An aspartate marked one end of the binding site on the DUF6883 domain-containing protein from Caulobacter. It sat in a loop just ahead of an alanine-rich helix, and beside that helix ran a strand bearing several phenylalanines, so that its charge bordered a largely nonpolar surface. The binder was a nanobody of 119 residues, numbered here sequentially along the chain. All structures and changes in binding came from computation, and none was measured.

Target sequence: MKLPGGESVQIDPRKLVDYALSPTHPVGKHKARLFASRLGLTQADAPALEAALRIAAASQDATLIKSDAWGQRWQIDFMFQFGALSAMITSGWIVPADGSAVRLTSVFIARDPG

Starting nanobody: QVQLQESGGGLVQSGGSLRLSCAASRNIFSFYSMGWYRQAPGNQRELVASISSGGSTNYVDSVKGRFTISRDIAENTVYLQMNSLNPEDTAVYYCKGYLVSGFIVDSYWGKGTQVTVSS

This is the structural model for those sequences.
Amino acid sequence: MKLPGGESVQIDPRKLVDYALSPTHPVGKHKARLFASRLGLTQADAPALEAALRIAAASQDATLIKSDAWGQRWQIDFMFQFGALSAMITSGWIVPADGSAVRLTSVFIARDPG
Amino acid sequence: QVQLQESGGGLVQSGGSLRLSCAASRNIFSFYSMGWYRQAPGNQRELVASISSGGSTNYVDSVKGRFTISRDIAENTVYLQMNSLNPEDTAVYYCKGYLVSGFIVDSYWGKGTQVTVSS
Repeated sequence: MKLPGGESVQIDPRKLVDYALSPTHPVGKHKARLFASRLGLTQADAPALEAALRIAAASQDATLIKSDAWGQRWQIDFMFQFGALSAMITSGWIVPADGSAVRLTSVFIARDPG
Repeated sequence: QVQLQESGGGLVQSGGSLRLSCAASRNIFSFYSMGWYRQAPGNQRELVASISSGGSTNYVDSVKGRFTISRDIAENTVYLQMNSLNPEDTAVYYCKGYLVSGFIVDSYWGKGTQVTVSS
């Protein structure tokens, strides 16, 4: 299945810069540490992660996780290469019930199953 | 080989202006995003302004209304017009570009140009 509306998604740059890639955010710093260690990708590299997320939303198979009165939550996993390093990325998306644009809700380095 | 070369830095008095240039060895529209970054002594390198291949621009709050990023196809050059400079803008300024092929992203830095704003 593909993410409904995935060709025209919204990615709030603050969700990347001020959260997922932020070394000082109280919660997001744990995500940022993994991006830095696994990919060498830091807060300044938010454009690289955004590019990969837009391609993933438009092209990759997505999994419907939850559907309720507020909308649908979807997950997309994809292998991302930044320079010489690679890691599996997990991204969360919401397709709002009110018909507004699909938007990124979360992004992080996928956990190893071990 | 992708090469980026900055120029236009120098010493300027507070309130003054400078225009930085970043010349590229390949078509500047082939980058997913190009941008200007700066690093003051003792600090991490930070984004200042970026421009996407489609022309969308982004600025950090501290430079909005004072700095303008732009492109010139004929010169194959990305510019940063810096107005109303203050001493806190003193830094080495770097040009950066991202090339995207599917889920593979590579980035390229210029060598940097010094901007010094005297009080």

In the starting model, the binder's Lys96 formed a salt bridge with that aspartate, Asp45. The binder's Tyr98 hydrogen-bonded to Asp45 and to the backbone of the target's Ala44, which the framework residue Tyr37 also engaged. Further along CDR3, Phe103 and Val105 lay between the target's helix and strand, their backbones pairing with the strand at Gln81 and Gly83. From CDR1, Tyr32 and Ser33 touched the target's Ala51 and Pro47, respectively. Each variant was compared with the working design, the best obtained up to that point.

Predicted binding with Y98K worsened greatly. Besides its hydrogen bonds, the tyrosine had rested against the target's Asp45, Pro47, Ala48 and Phe82, whereas the lysine variant could not be placed reliably on the target. A positive charge might seem suited to Asp45, but Lys96 already partnered it, and a flexible, charged chain was probably a poor substitute for a ring on this surface.

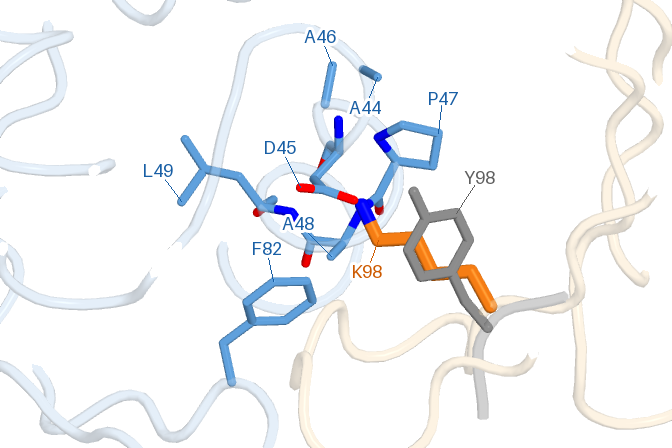
Y98K overlaid on the working design's pose near the target's Asp45, Pro47 and Phe82, with the old side chain gray, the new one orange and target residues blue. Each close-up shows one of several predicted models, with close polar atoms joined by dashes; a bond that most other predictions lack is treated as absent in the text.

Relative to the working design, S33L with V100S made the nanobody a poorer predicted binder. Leu33 extended the CDR1 contact from the target's Pro47 to Ala48, while Ser100 gave up the valine's hold on Ala51. Elsewhere, the binder's Leu47 reached Pro47 and Phe103 reached Phe80, but Val105 lost Ala48. Removing nonpolar cover from the helix may have been costly, although the swaps were not separated.

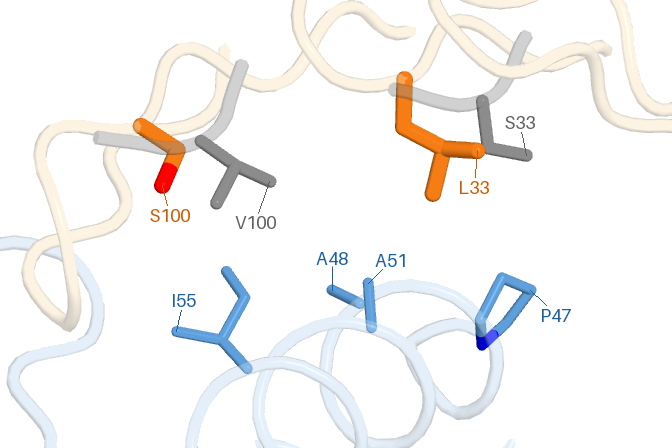
S33L and V100S beside the target's Pro47, Ala48 and Ala51.

The pair Y98R and V100D was likely a large setback. No dependable model of the complex emerged. Both swaps put charges where uncharged side chains had covered the start of the target's helix, from Pro47 to Ala51, and the cost of stripping water from those charges is a plausible explanation.

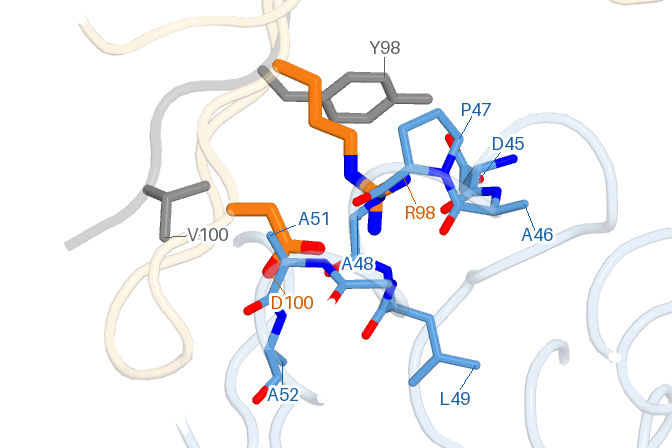
Y98R and V100D overlaid on the working design's pose, with the target's Asp45, Pro47, Glu50 and Ala51.

With Y98F, computed binding improved greatly, and this variant became the working design. Phe98 stayed against the target's Asp45, Pro47 and Ala48 but lacked the tyrosine's hydrogen bonds and its contact with Phe82, while the framework residue Trp109 gained a contact with Ala44. Since only a hydroxyl had been removed, its hydrogen bonds may not have repaid the cost of burying it, or the ring may have settled better without them.

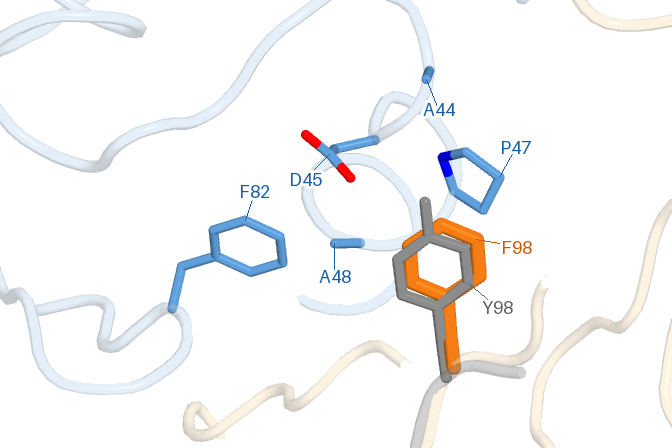
Y98F among the target's Ala44, Asp45, Pro47, Ala48 and Phe82.

Against this new reference, F29S with S30D gave a better predicted binder, and both swaps were carried forward. Neither CDR1 position touched the target consistently before or after, so the contacts did not explain the gain.

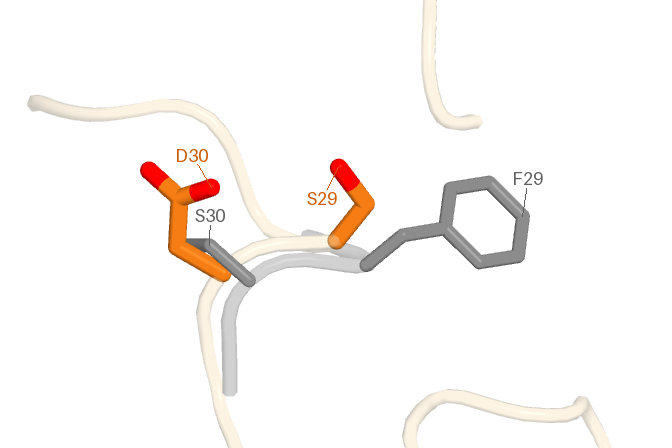
F29S and S30D, with no target residue close enough to be drawn.

Combining V100F and I104L was likely a severe setback. Val100 had met the target's Ala51 and Ile104 its Gln81, but the variant found no convincing placement. Both swaps preserved nonpolar character, which pointed to shape: a phenyl ring may have been too large for the space against the helix, though this pair alone could not establish that.

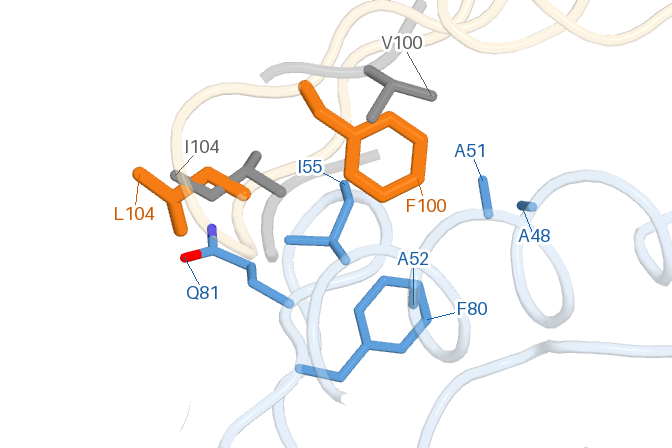
V100F and I104L near the target's Ala51, Ile55 and Gln81.

Modelled binding with F98Y and F103L worsened sharply. Tyr98 recovered its original hydrogen bonds, and Val100 lost the target's Ala51. Leu103 reproduced the phenylalanine's contacts with Ala52, Ile55, Ala56, Gln60 and Phe78, along with the backbone bond to Gln81. Given the earlier result at position 98, the returning hydroxyl was the stronger suspect.

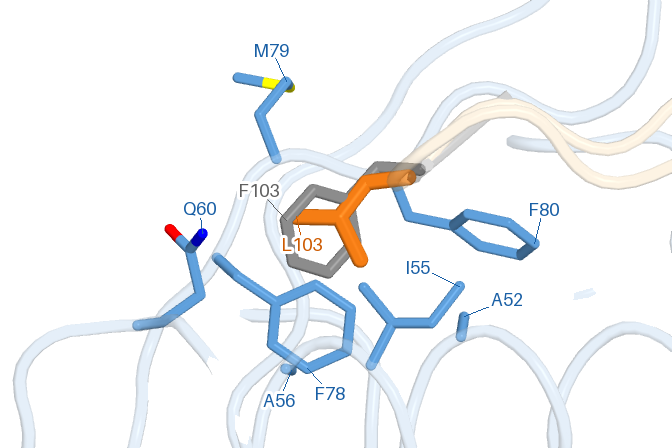
F103L among the target's Ala52, Ile55, Ala56, Gln60 and Phe78.

Relative to the working design, S33N, F98M, V105E and S107A together made a far poorer predicted binder. Its position on the target was left uncertain. Ser33 had only grazed the target's Pro47, and Ser107 had touched Phe82. The more drastic changes were the loss of the Phe98 ring and the introduction of a carboxylate where Val105 had nestled among Ala48, Phe80 and Phe82. Either could have disrupted the interface, and no single swap could be blamed.

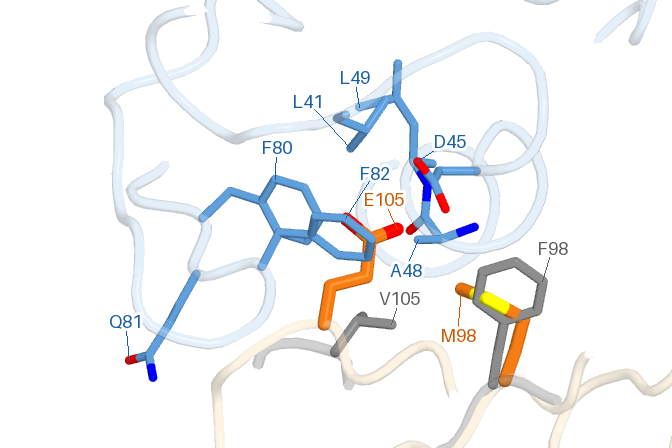
V105E and F98M overlaid on the working design's pose near the target's Asp45, Ala48, Phe80 and Phe82.

F98Y on its own was likely a large setback. The tyrosine again hydrogen-bonded to the target's Ala44 backbone and Asp45 and reached Phe82, while the binder's Ser107 lost its own contact with Phe82. The hydroxyl was therefore enough to produce a large predicted loss without F103L, even though it added polar interactions.

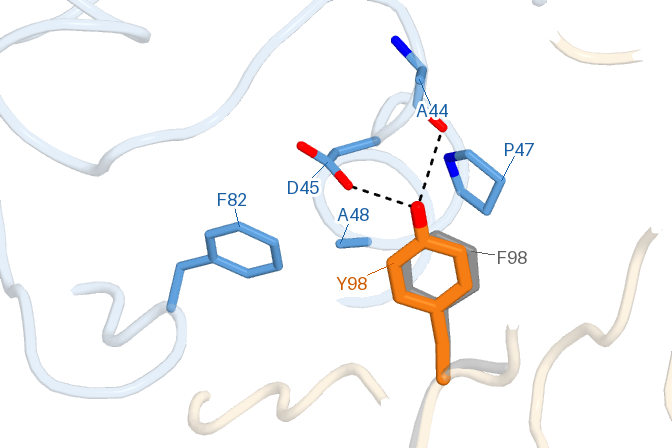
F98Y beside the target's Ala44, Asp45 and Phe82.

Predicted binding with I104L held, and the working design was kept. Leucine lay against the target's Gln81 as isoleucine had. Side chains alternate in direction along a strand, so position 104 presumably faced away from the groove occupied by its neighbours. This tolerance also made V100F the likelier cause of the loss when the two swaps were combined.

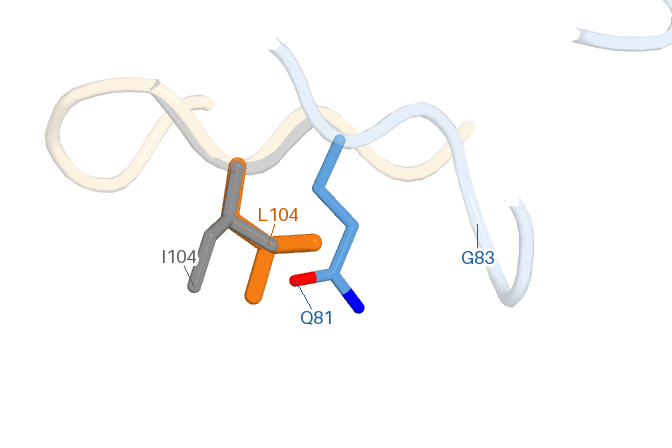
I104L next to the target's Gln81 and Gly83.

Compared with the working design, Y32E made the nanobody a much poorer binder in the predictions. Tyr32 had covered the target's Pro47 and Ala51, and with glutamate no trustworthy complex was obtained. The swap removed a broad ring and brought a negative charge near the target's Glu50, and either effect may have contributed.

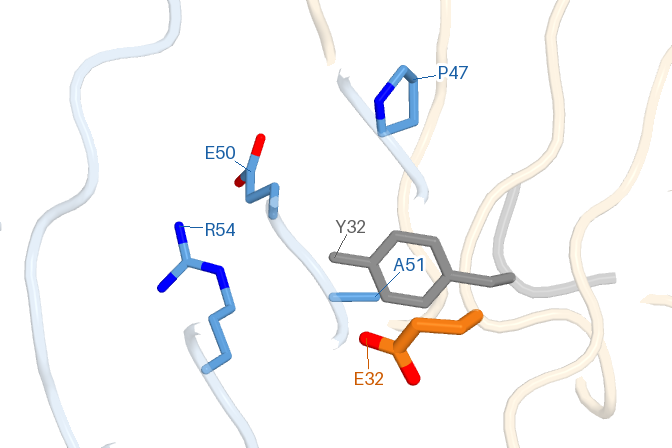
Y32E near the target's Pro47, Glu50, Ala51 and Arg54.

S101N with I104T was likely a wash, and the pair was set aside. Position 101 of CDR3 made no lasting contact as either residue, and Thr104 kept the contact with the target's Gln81. A smaller, more polar side chain thus appeared acceptable at 104, consistent with a partly exposed position.

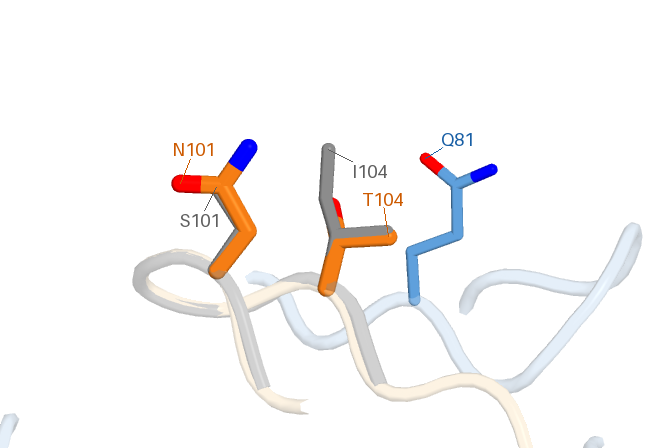
I104T and S101N, shown with the target's Gln81.

Computed binding with F98L, I104F, V105T and S107D worsened greatly. The variant yielded no reliable arrangement to inspect. It had lost the ring over the target's Pro47 and Ala48, gained bulk beside Gln81, and placed a hydroxyl and a charge at positions that had touched Phe82. Added polarity may have suited that phenylalanine-rich surface poorly, but the individual effects remained unresolved.

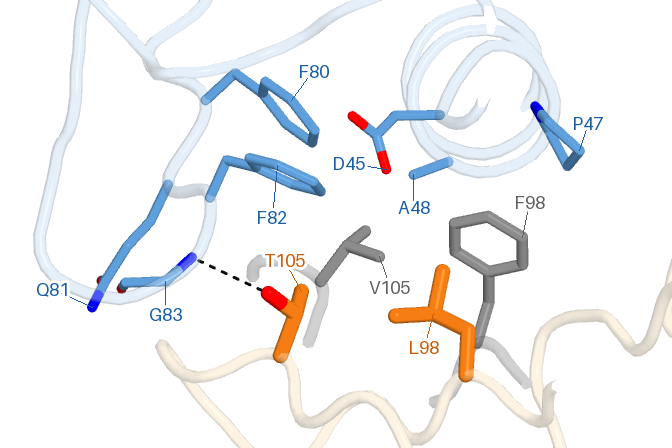
V105T and F98L with the target's Asp45, Pro47, Ala48, Phe80 and Phe82.

Relative to the working design, K96R with F103L gave an equivalent predicted binder, and neither swap was retained. Arg96 preserved the salt bridge to the target's Asp45 and added a hydrogen bond to the Ala44 backbone, while Phe98 lost Asp45 and Ser107 lost Phe82. Leu103 again matched the phenylalanine's contacts. Both conservative swaps seemed tolerable, although a gain from one could have masked a loss from the other.

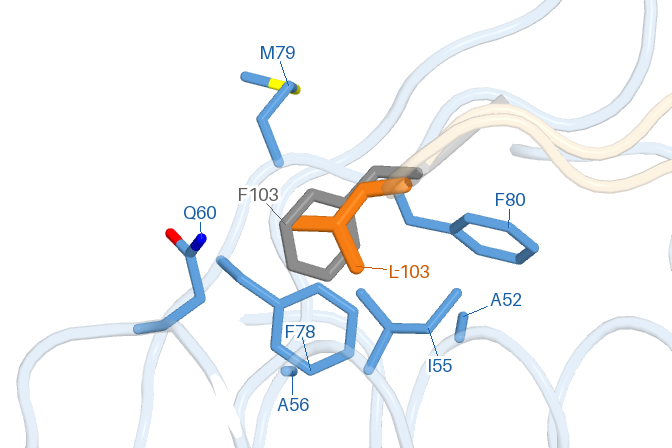
F103L beside the target's Ile55, Ala56, Gln60 and Phe78.

The combination of S33L, M34I, S101N and I104T was likely an improvement, and it became the working design. Leu33 rested against the target's Pro47, which serine had only brushed. Positions 34 and 101 stayed clear of the target, and Thr104 still met Gln81. Because S101N with I104T had been neutral, the gain probably arose in CDR1, from better cover of the proline or an indirect effect of Ile34. The result also suggested that V100S had been the liability in the earlier variant containing S33L.

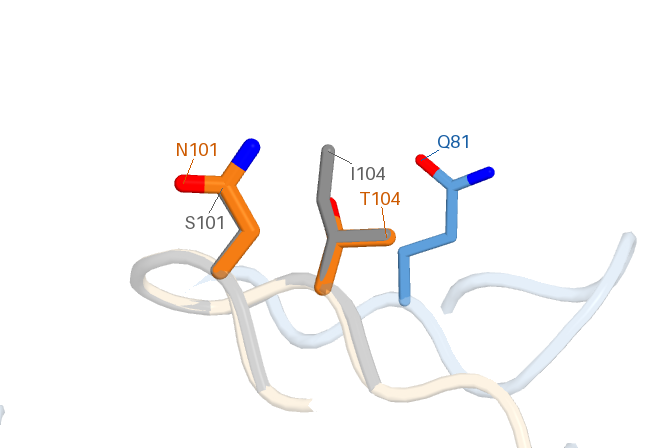
I104T and S101N in this variant, with the target's Gln81.

Predicted binding with F98Y, F103R, T104V and V105I worsened. The nanobody adopted a different pose, with CDR3 shifted along the target's strand. Arg103 left the nonpolar pocket and bonded through its backbone to Met79, which Val104 also touched. Ile105 paired with Met79 and Gln81 and took over the contacts with Ile55, Ala56 and Phe78, while Tyr98 moved along the helix to Ala51, Ala52 and Ile55. The pocket may have excluded the charged arginine and accepted isoleucine instead, but the shift could not be assigned to one swap.

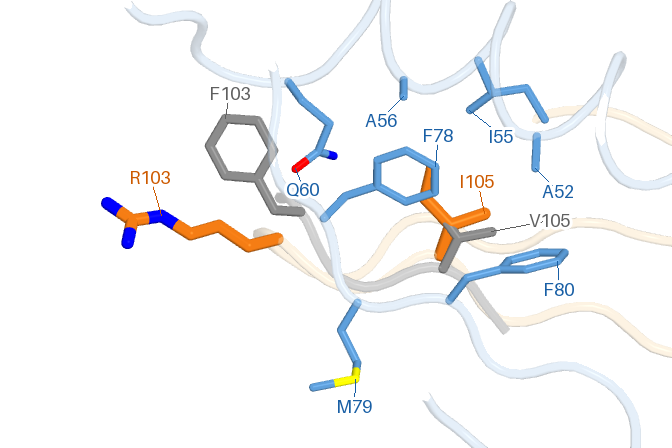
V105I and F103R near the target's Ile55, Phe78, Met79 and Phe80, with the previous binder overlaid on the new pose.

Set against the working design, G102Y made an equivalent predicted binder and was not adopted. Glycine had scarcely reached the target's Ile55, whereas tyrosine lay against it and hydrogen-bonded to Gln60. These additions brought no evident benefit, perhaps because they were exposed to solvent or offset by the loss of glycine's backbone freedom.

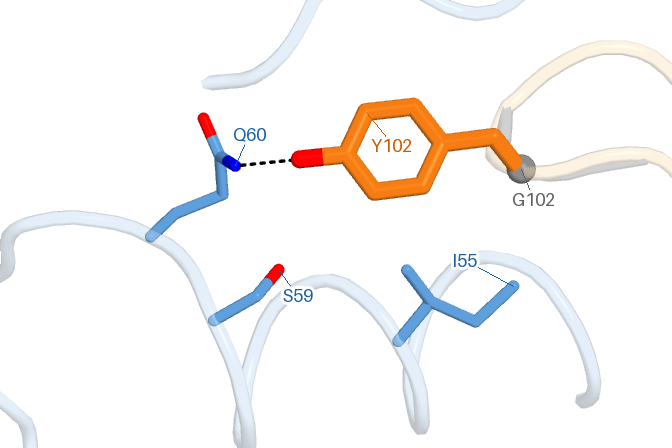
G102Y beside the target's Ile55, Ser59 and Gln60.

Y32F was likely a setback. Both rings contacted the target's Ala51, so the contacts offered no explanation. Removing a tyrosine hydroxyl, favorable at position 98, was predicted to be unfavorable in this CDR1 setting.

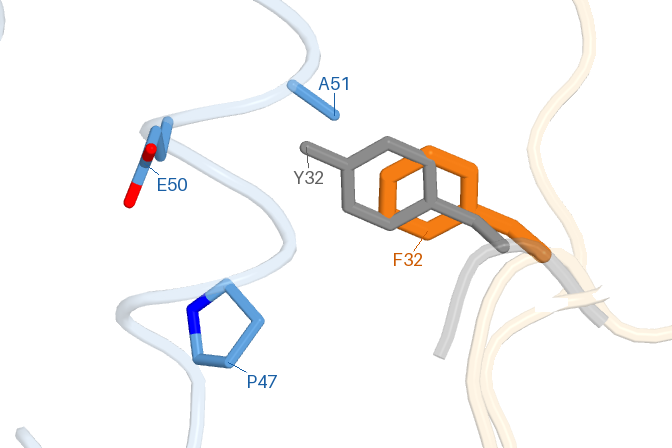
Y32F near the target's Pro47, Glu50 and Ala51.

The best design overall carried F29S, S30D, S33L, M34I, Y98F, S101N and I104T. It was predicted to bind far better than the starting nanobody, and its interface was modelled with confidence.

Final nanobody: QVQLQESGGGLVQSGGSLRLSCAASRNISDFYLIGWYRQAPGNQRELVASISSGGSTNYVDSVKGRFTISRDIAENTVYLQMNSLNPEDTAVYYCKGFLVNGFTVDSYWGKGTQVTVSS

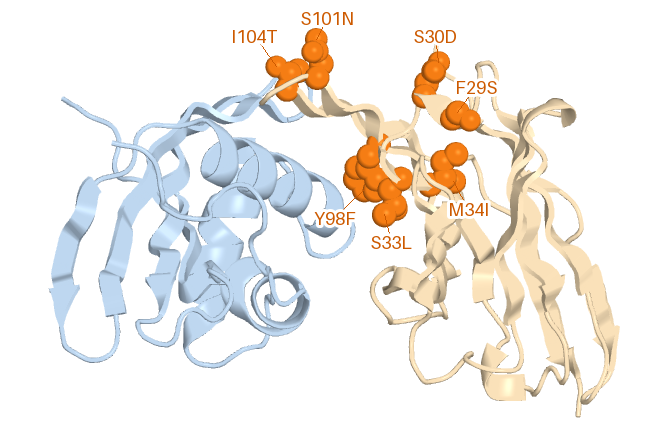
The whole final complex, with the target pale blue, the binder pale orange and the side chains that differ from the start as orange spheres.

Taken together, the predictions favored a binder that covered the target's helix with uncharged side chains and paired its CDR3 backbone with the strand at Gln81 and Gly83. The clearest preferences were for phenylalanine at binder position 98, over the target's Pro47 and Ala48, and tyrosine at 32, against Ala51. The best design also placed a compact valine at 100, another at 105 against Phe80 and Phe82, and a large nonpolar residue at 103 in the pocket by Ile55 and Phe78, where leucine seemed able to replace phenylalanine. Leucine at 33 probably helped to cover Pro47. At the loop end, a positive side chain at 96 partnered Asp45 while the framework's Tyr37 and Trp109 met Ala44. Positions 101, 102 and 104 were more permissive.

The predictions argued against tyrosine or lysine at 98 and against glutamate or phenylalanine at 32. Less certainly, since these swaps came with others, they disfavored bulk or polarity at 100, charge at 103, and polar groups at 105. Additional hydrogen bonds did not by themselves improve predicted binding, which appeared to depend more on a close nonpolar fit between helix and strand.